The target is a probable glucosyltransferase, an EpsF homolog from an unclassified Geomicrobium.

Target sequence: MILVVLGTQELPFTRLLNDVNQMVEAGDINEKVIVQNGHTPAQAFQHLDAQAFFSYDEMDKLYDEAKLIISHGGTGSIITGVKKQKPVIAVPRRQEHGEHNDNHQLEIVEQFVSTGHVIGSGDLHQDVLTANEGFTPAPFTSGRDHIADMIRTFIQNKA

Starting binder sequence: MIIKALKIYLDYIENDKPLTKEDIRILYDGFIELIGSPEEVEEAFGKKSENGLGPPDVERMNVLLSMKLQ

All structures and binding effects described here are computed, and only experiments could confirm them.

Step 1 makes the mutations E59D and R60S in the binder's fourth helix. Here's the takeaway: predicted binding improves. Like the glutamate before it, Asp59 forms a salt bridge with the target's Lys83, but it also rests against the target's Ile79 and Phe140. The binder's Arg60 lay on the target's Gly76, whereas Ser60 only grazes that area. Shorter side chains may let the helix settle more comfortably, though either mutation could be responsible. Both are carried forward in the best design so far.

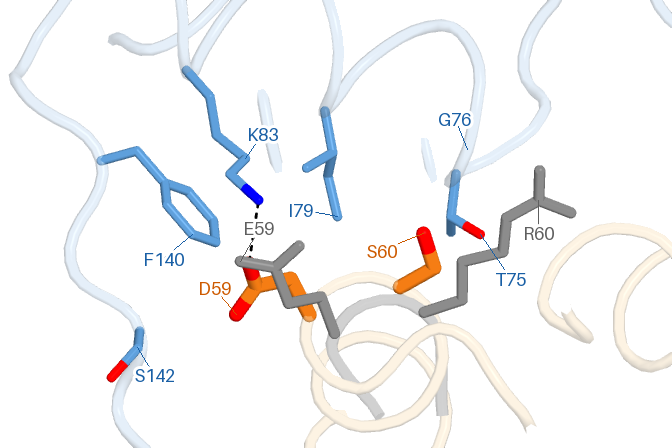
E59D and R60S near the target's Gly76, Ile79, Lys83 and Phe140, with old side chains in gray, new ones in orange and target residues in blue. Only one of the repeated predictions is pictured each time, with dashes for its possible hydrogen bonds; the description keeps to bonds found in a majority of the models.

Step 2 introduces I2M, E14Q, V63Y and S66F. With these present, the binder's hold is predicted to loosen. Met2 keeps the contact with the target's Phe154, while Gln14 trades a salt bridge to the target's Arg152 for a hydrogen bond. In the fourth helix, Tyr63 additionally reaches the target's Ile79 and Gln111, and Phe66 its His146. The lost charge pair or the extra bulk may outweigh these wider contacts.

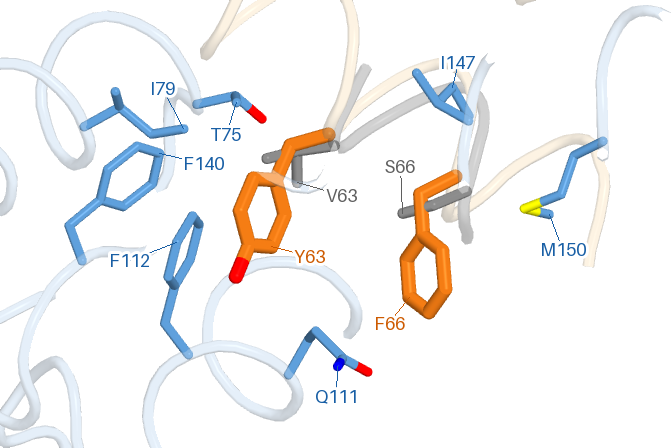
V63Y and S66F beside the target's Ile79, Gln111, Phe112 and Met150.

Step 3 combines L10H, E43A, S60R and Q70H. Here, modelled binding gets worse. His10 gains a hydrogen bond to the target's Arg152 but brings a polar ring against its nonpolar Ala148 and Ile151, and the binder's Glu14 loses its salt bridge. Ala43 cannot make the glutamate's hydrogen bonds to the target's His72 and Ser77. The binder's Arg60 and His70 touch the target more fully than their predecessors, apparently without making up the loss.

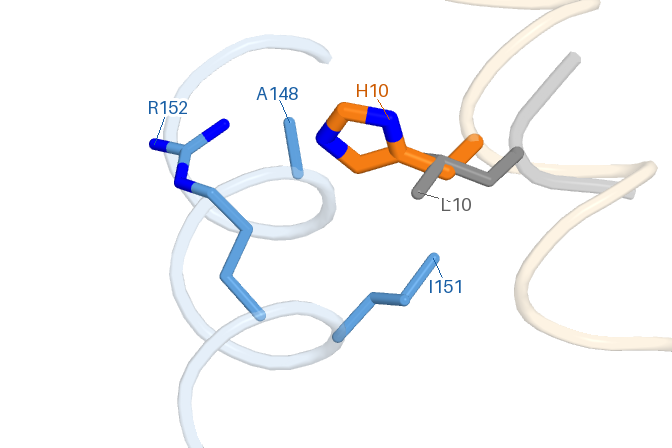
L10H among the target's Ala148, Ile151 and Arg152.

Step 4 places E40R and E43Y in the binder's third helix. The pair is predicted to strongly disfavor binding. In the best design so far, Glu40 hydrogen-bonds to the target's Gln9, His100 and Gln105, and Glu43 to its His72 and Ser77. The variant yields no reliable model of the complex, so its contacts are unknown. Plausibly, this polar site suits carboxylates better than a long cation and an aromatic ring.

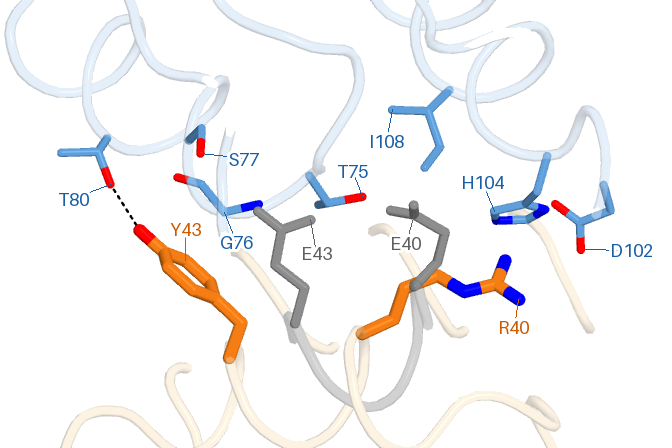
E40R and E43Y with the target's Thr75, Ser77, His104 and Ile108.

Step 5 pairs E43S with D59H. In a word, the prediction is worse, and by a wide margin. No dependable binding arrangement emerges. Ser43 is probably too short for the glutamate's hydrogen bonds, while His59 puts a ring where aspartate paired with the target's Lys83. Either change could account for the result.

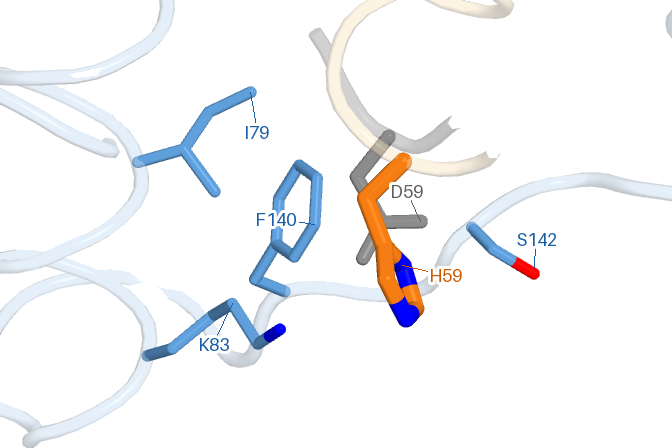
D59H near the target's Ile79, Lys83 and Phe140.

Step 6 tests E43S, L64F, L65A and L69M. Binding is expected to fall far below that of the best design so far. The model cannot place this binder with confidence. Besides removing the carboxylate at position 43, the variant alters leucines that cover nonpolar target surface: Leu64 meets the target's Thr75 and Ile108, Leu65 its Ile147, and Leu69 its Met150, Ile151 and Phe154. Reshaping them together may spoil the fit.

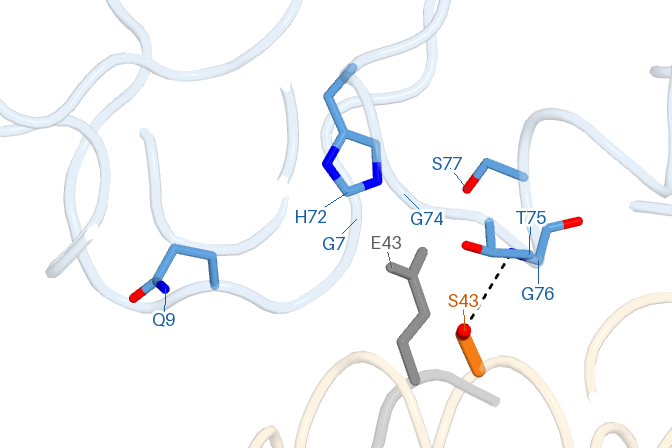
E43S beside the target's His72, Gly74 and Ser77.

Step 7 brings in I35M, E43Q, L64P and Q70G. The takeaway is that predicted binding deteriorates sharply. The binder's Ile35 and Gln70 had only glancing contact with the target, so suspicion falls on the other mutations, although the complex is too uncertain to inspect. Gln43 keeps glutamate's length without its charge. Pro64 removes a leucine from the interface and, lacking a backbone amide hydrogen, may disrupt the fourth helix.

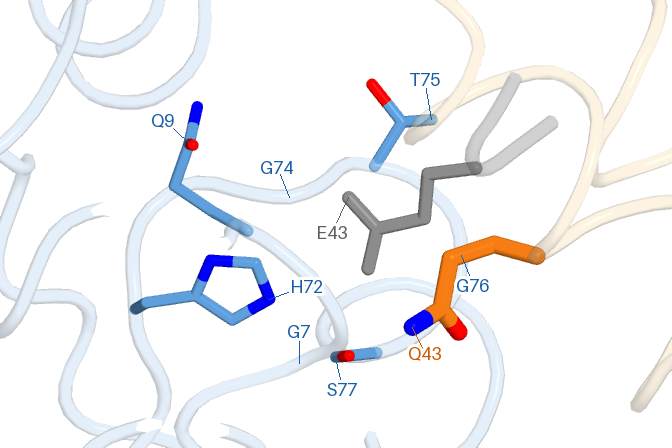
E43Q near the target's Gln9, His72 and Ser77.

Step 8 makes E40N, L65V, S66M and L69M. Given these mutations, the binder's modelled grip loosens. Asn40 merely brushes the target, without the glutamate's hydrogen bonds to the target's Gln9, His100 and Gln105. The binder's Val65 shifts from the target's Ile147 to Ile151, Met66 extends to its Gln111 and Ile147, and Met69 keeps the leucine's partners. With nonpolar contact largely preserved, the lost hydrogen bonds are the likeliest cost.

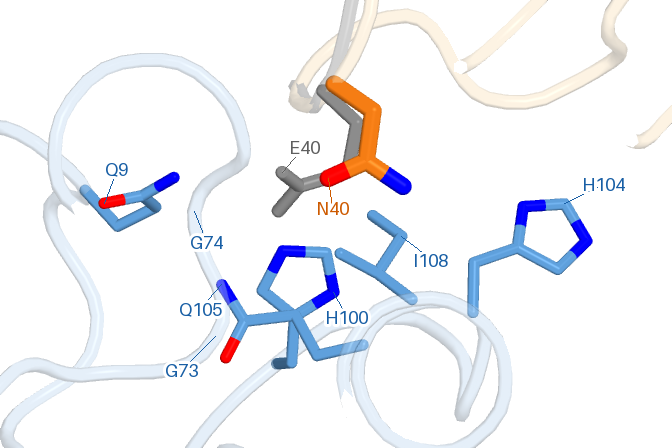
E40N with the target's Gln9, His100, His104 and Gln105.

Step 9 tries Y9F and E40D. For this pair, computed binding gets worse. Phe9 leans on the target's Ile151 just as the tyrosine did. Asp40 retains the negative charge but is a methylene shorter, and it exchanges the glutamate's network for a hydrogen bond to the target's His104. Together with the asparagine variant, this suggests that reach matters at position 40 and that charge alone is insufficient.

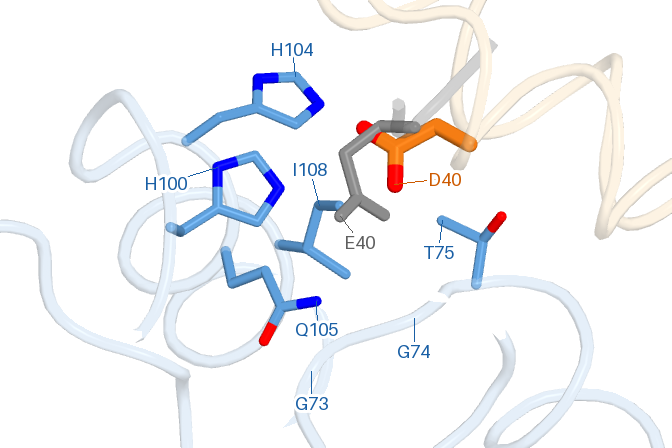
E40D among the target's His100, His104, Gln105 and Ile108.

Step 10 puts D59F and N62Q on the binding face of the fourth helix. They are predicted to disfavor binding heavily. Phe59 lies against the target's Ile79, Lys83 and Phe140 but cannot form a salt bridge. Gln62 leaves the target's Ile147 and hydrogen-bonds to the backbone of its Gly143. Both side chains are larger than before and may nudge the helix out of position.

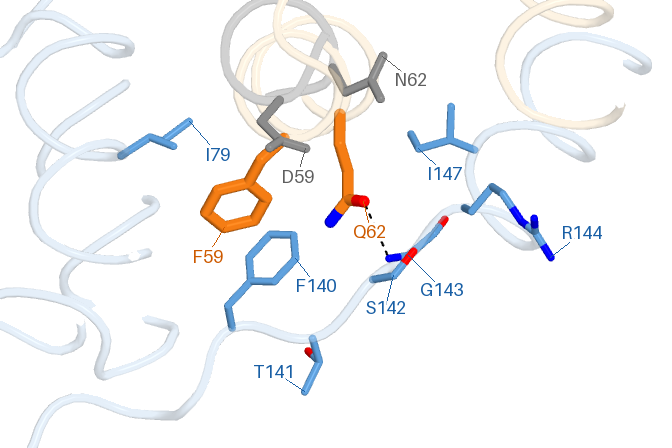
D59F and N62Q beside the target's Ile79, Phe140, Gly143 and Ile147.

Step 11 combines L6I, E39S, E43F and M67L. The predicted outcome, in brief, is much worse. Ile6 keeps the leucine's contacts, but Ser39 loses a hydrogen bond to the target's Asn101. Phe43 sits on the target's Gly76 with no means of bonding to its His72 or Ser77. Leu67 retains only the target's Gln111, whereas methionine also reached Glu107 and Ile108. Polar and nonpolar contacts thin out together, which probably explains the drop.

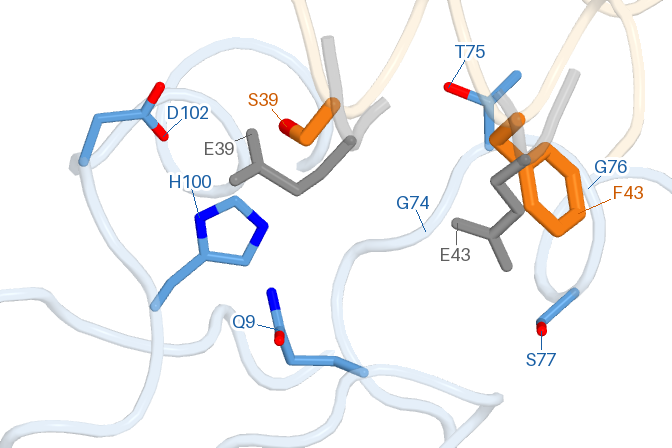
E43F and E39S near the target's Gln9, Gly76, Ser77 and His100.

Step 12 introduces K7E, E42L, K48D and S66T. Binding is expected to increase relative to the best design so far. The contacts do not explain why. The binder's positions 42 and 48 have no lasting contact with the target before or after, Glu7 has less contact with the target's Ile155 than lysine had, and Thr66 only skims the target's Ile147 and Met150. All four mutations are carried forward.

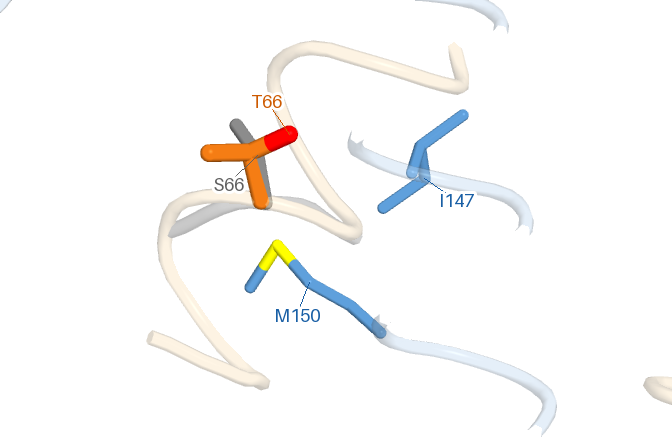
S66T next to the target's Ile147 and Met150.

Step 13 pairs E39R with D59N. The takeaway this time is that modelled binding improves. Arg39 stays against the target's His100, loses the hydrogen bond to its Asn101, and removes a negative charge from the neighborhood of its Asp102. Asn59 gives up the salt bridge with the target's Lys83 but still touches Ile79 and Phe140, so that bridge appears dispensable here. The binder's Ser60, Asn62 and Gln70 gain hydrogen bonds to the target's Thr75, Ser142 backbone and Gln111, respectively, which may reflect a better-seated helix. Both mutations join the best design so far.

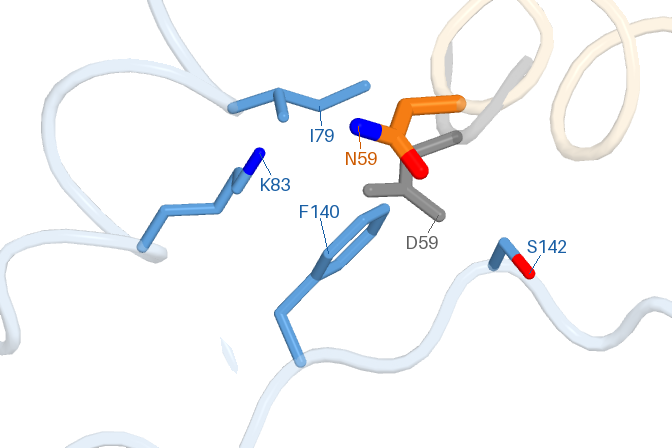
D59N with the target's Ile79, Lys83, Phe140 and Ser142.

Step 14 tests E43K and V63F. With both in place, the binder's hold is predicted to loosen greatly. Its position on the target becomes uncertain. Lys43 reverses the charge of a glutamate that by now hydrogen-bonds to the target's Thr8. Phe63 replaces a valine nestled against the target's Phe112 and Phe140, and, as with tyrosine earlier, the ring may be too large.

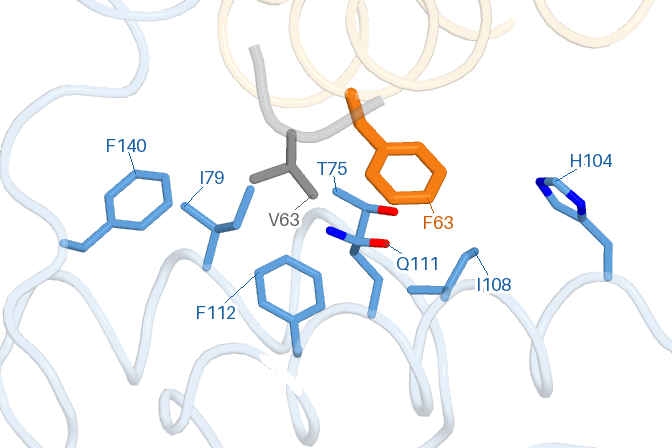
V63F among the target's Ile79, Ile108, Phe112 and Phe140.

Step 15 makes I35L and L64R. Here, predicted binding gets far worse. No trustworthy complex results. I35L is a conservative change at a residue that hardly meets the target. Arg64 is the likelier cause, since it puts a long, charged side chain where leucine covered the target's Thr75 and Ile108, and burying a charge is costly.

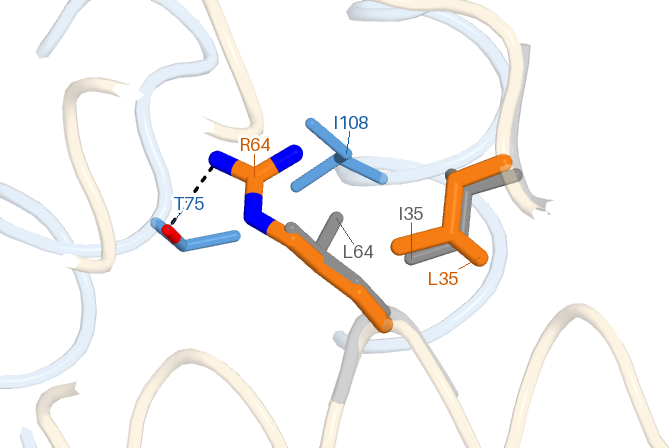
L64R and I35L, shown with the target's Thr75 and Ile108.

Step 16 places P38H and N59Y in the binding region. In the model, they strongly disfavor binding. His38 loses the proline's faint contact with the target's Asp102. Tyr59 spreads beyond the target's Ile79 and Phe140 to Lys83, Thr141 and Ser142, yet the binder's Ser60 loses its hydrogen bond to the target's Thr75, and Glu40 its bonds to His100 and Gln105. A ring at position 59 may displace the binder, which would also fit the histidine and phenylalanine variants.

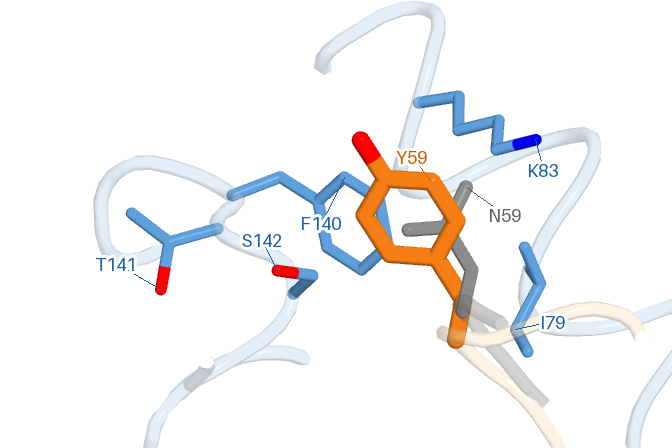
N59Y beside the target's Ile79, Lys83, Phe140 and Ser142.

Step 17 combines Y9V and M67Y. Summed up, the prediction is far worse. The model settles on no convincing arrangement. Val9 may be too short to reach the target's Ile151, and the rigid Tyr67 may be unable to follow methionine's path along the target's Glu107, Ile108 and Gln111.

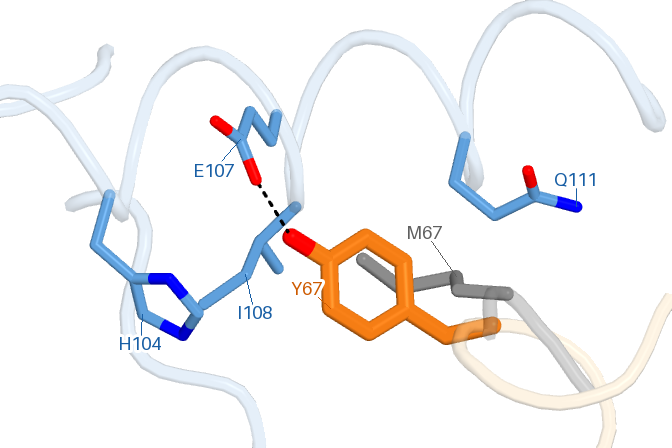
M67Y near the target's Glu107, Ile108 and Gln111.

The best design overall comes from step 13 and differs from the start by K7E, E39R, E42L, K48D, E59N, R60S and S66T. Its interface is modelled with confidence, and its predicted binding is far better than the starting binder's.

Final binder sequence: MIIKALEIYLDYIENDKPLTKEDIRILYDGFIELIGSPREVLEAFGKDSENGLGPPDVNSMNVLLTMKLQ

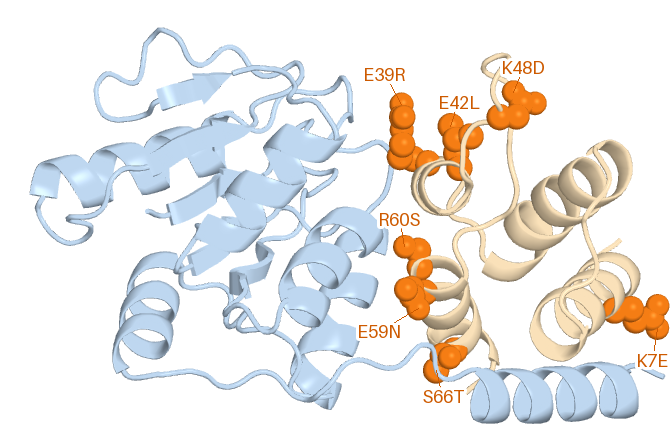
The final complex, with the target in pale blue, the binder in pale orange and side chains that differ from the start as orange spheres.

Because the mutations always came in groups, preferences at single positions are inferences. The predictions favor nonpolar side chains along the target's helix from Ile147 to Ile155, supplied by the binder's Ile2, Ile3, Leu6, Leu10, Leu65 and Leu69 and the ring of Tyr9, with Glu14 alongside to pair with the target's Arg152. Against the target's Ile108 and Phe112, they favor the binder's aliphatic Val63 and Leu64 and flexible Met67.

At the polar site around the target's Thr8, His100 and Gln105, the predictions favor glutamate at binder positions 40 and 43, as every variant replacing either fares worse, while position 39 accepts arginine. Near the target's Thr75, Ile79 and Phe140, they favor small polar residues, with asparagine or aspartate at binder position 59 and serine at 60. They argue against shortening or neutralizing the two glutamates, placing a charge or proline at 64, and adding rings at 59, 63, 64 or 67, even where a ring touches more of the target.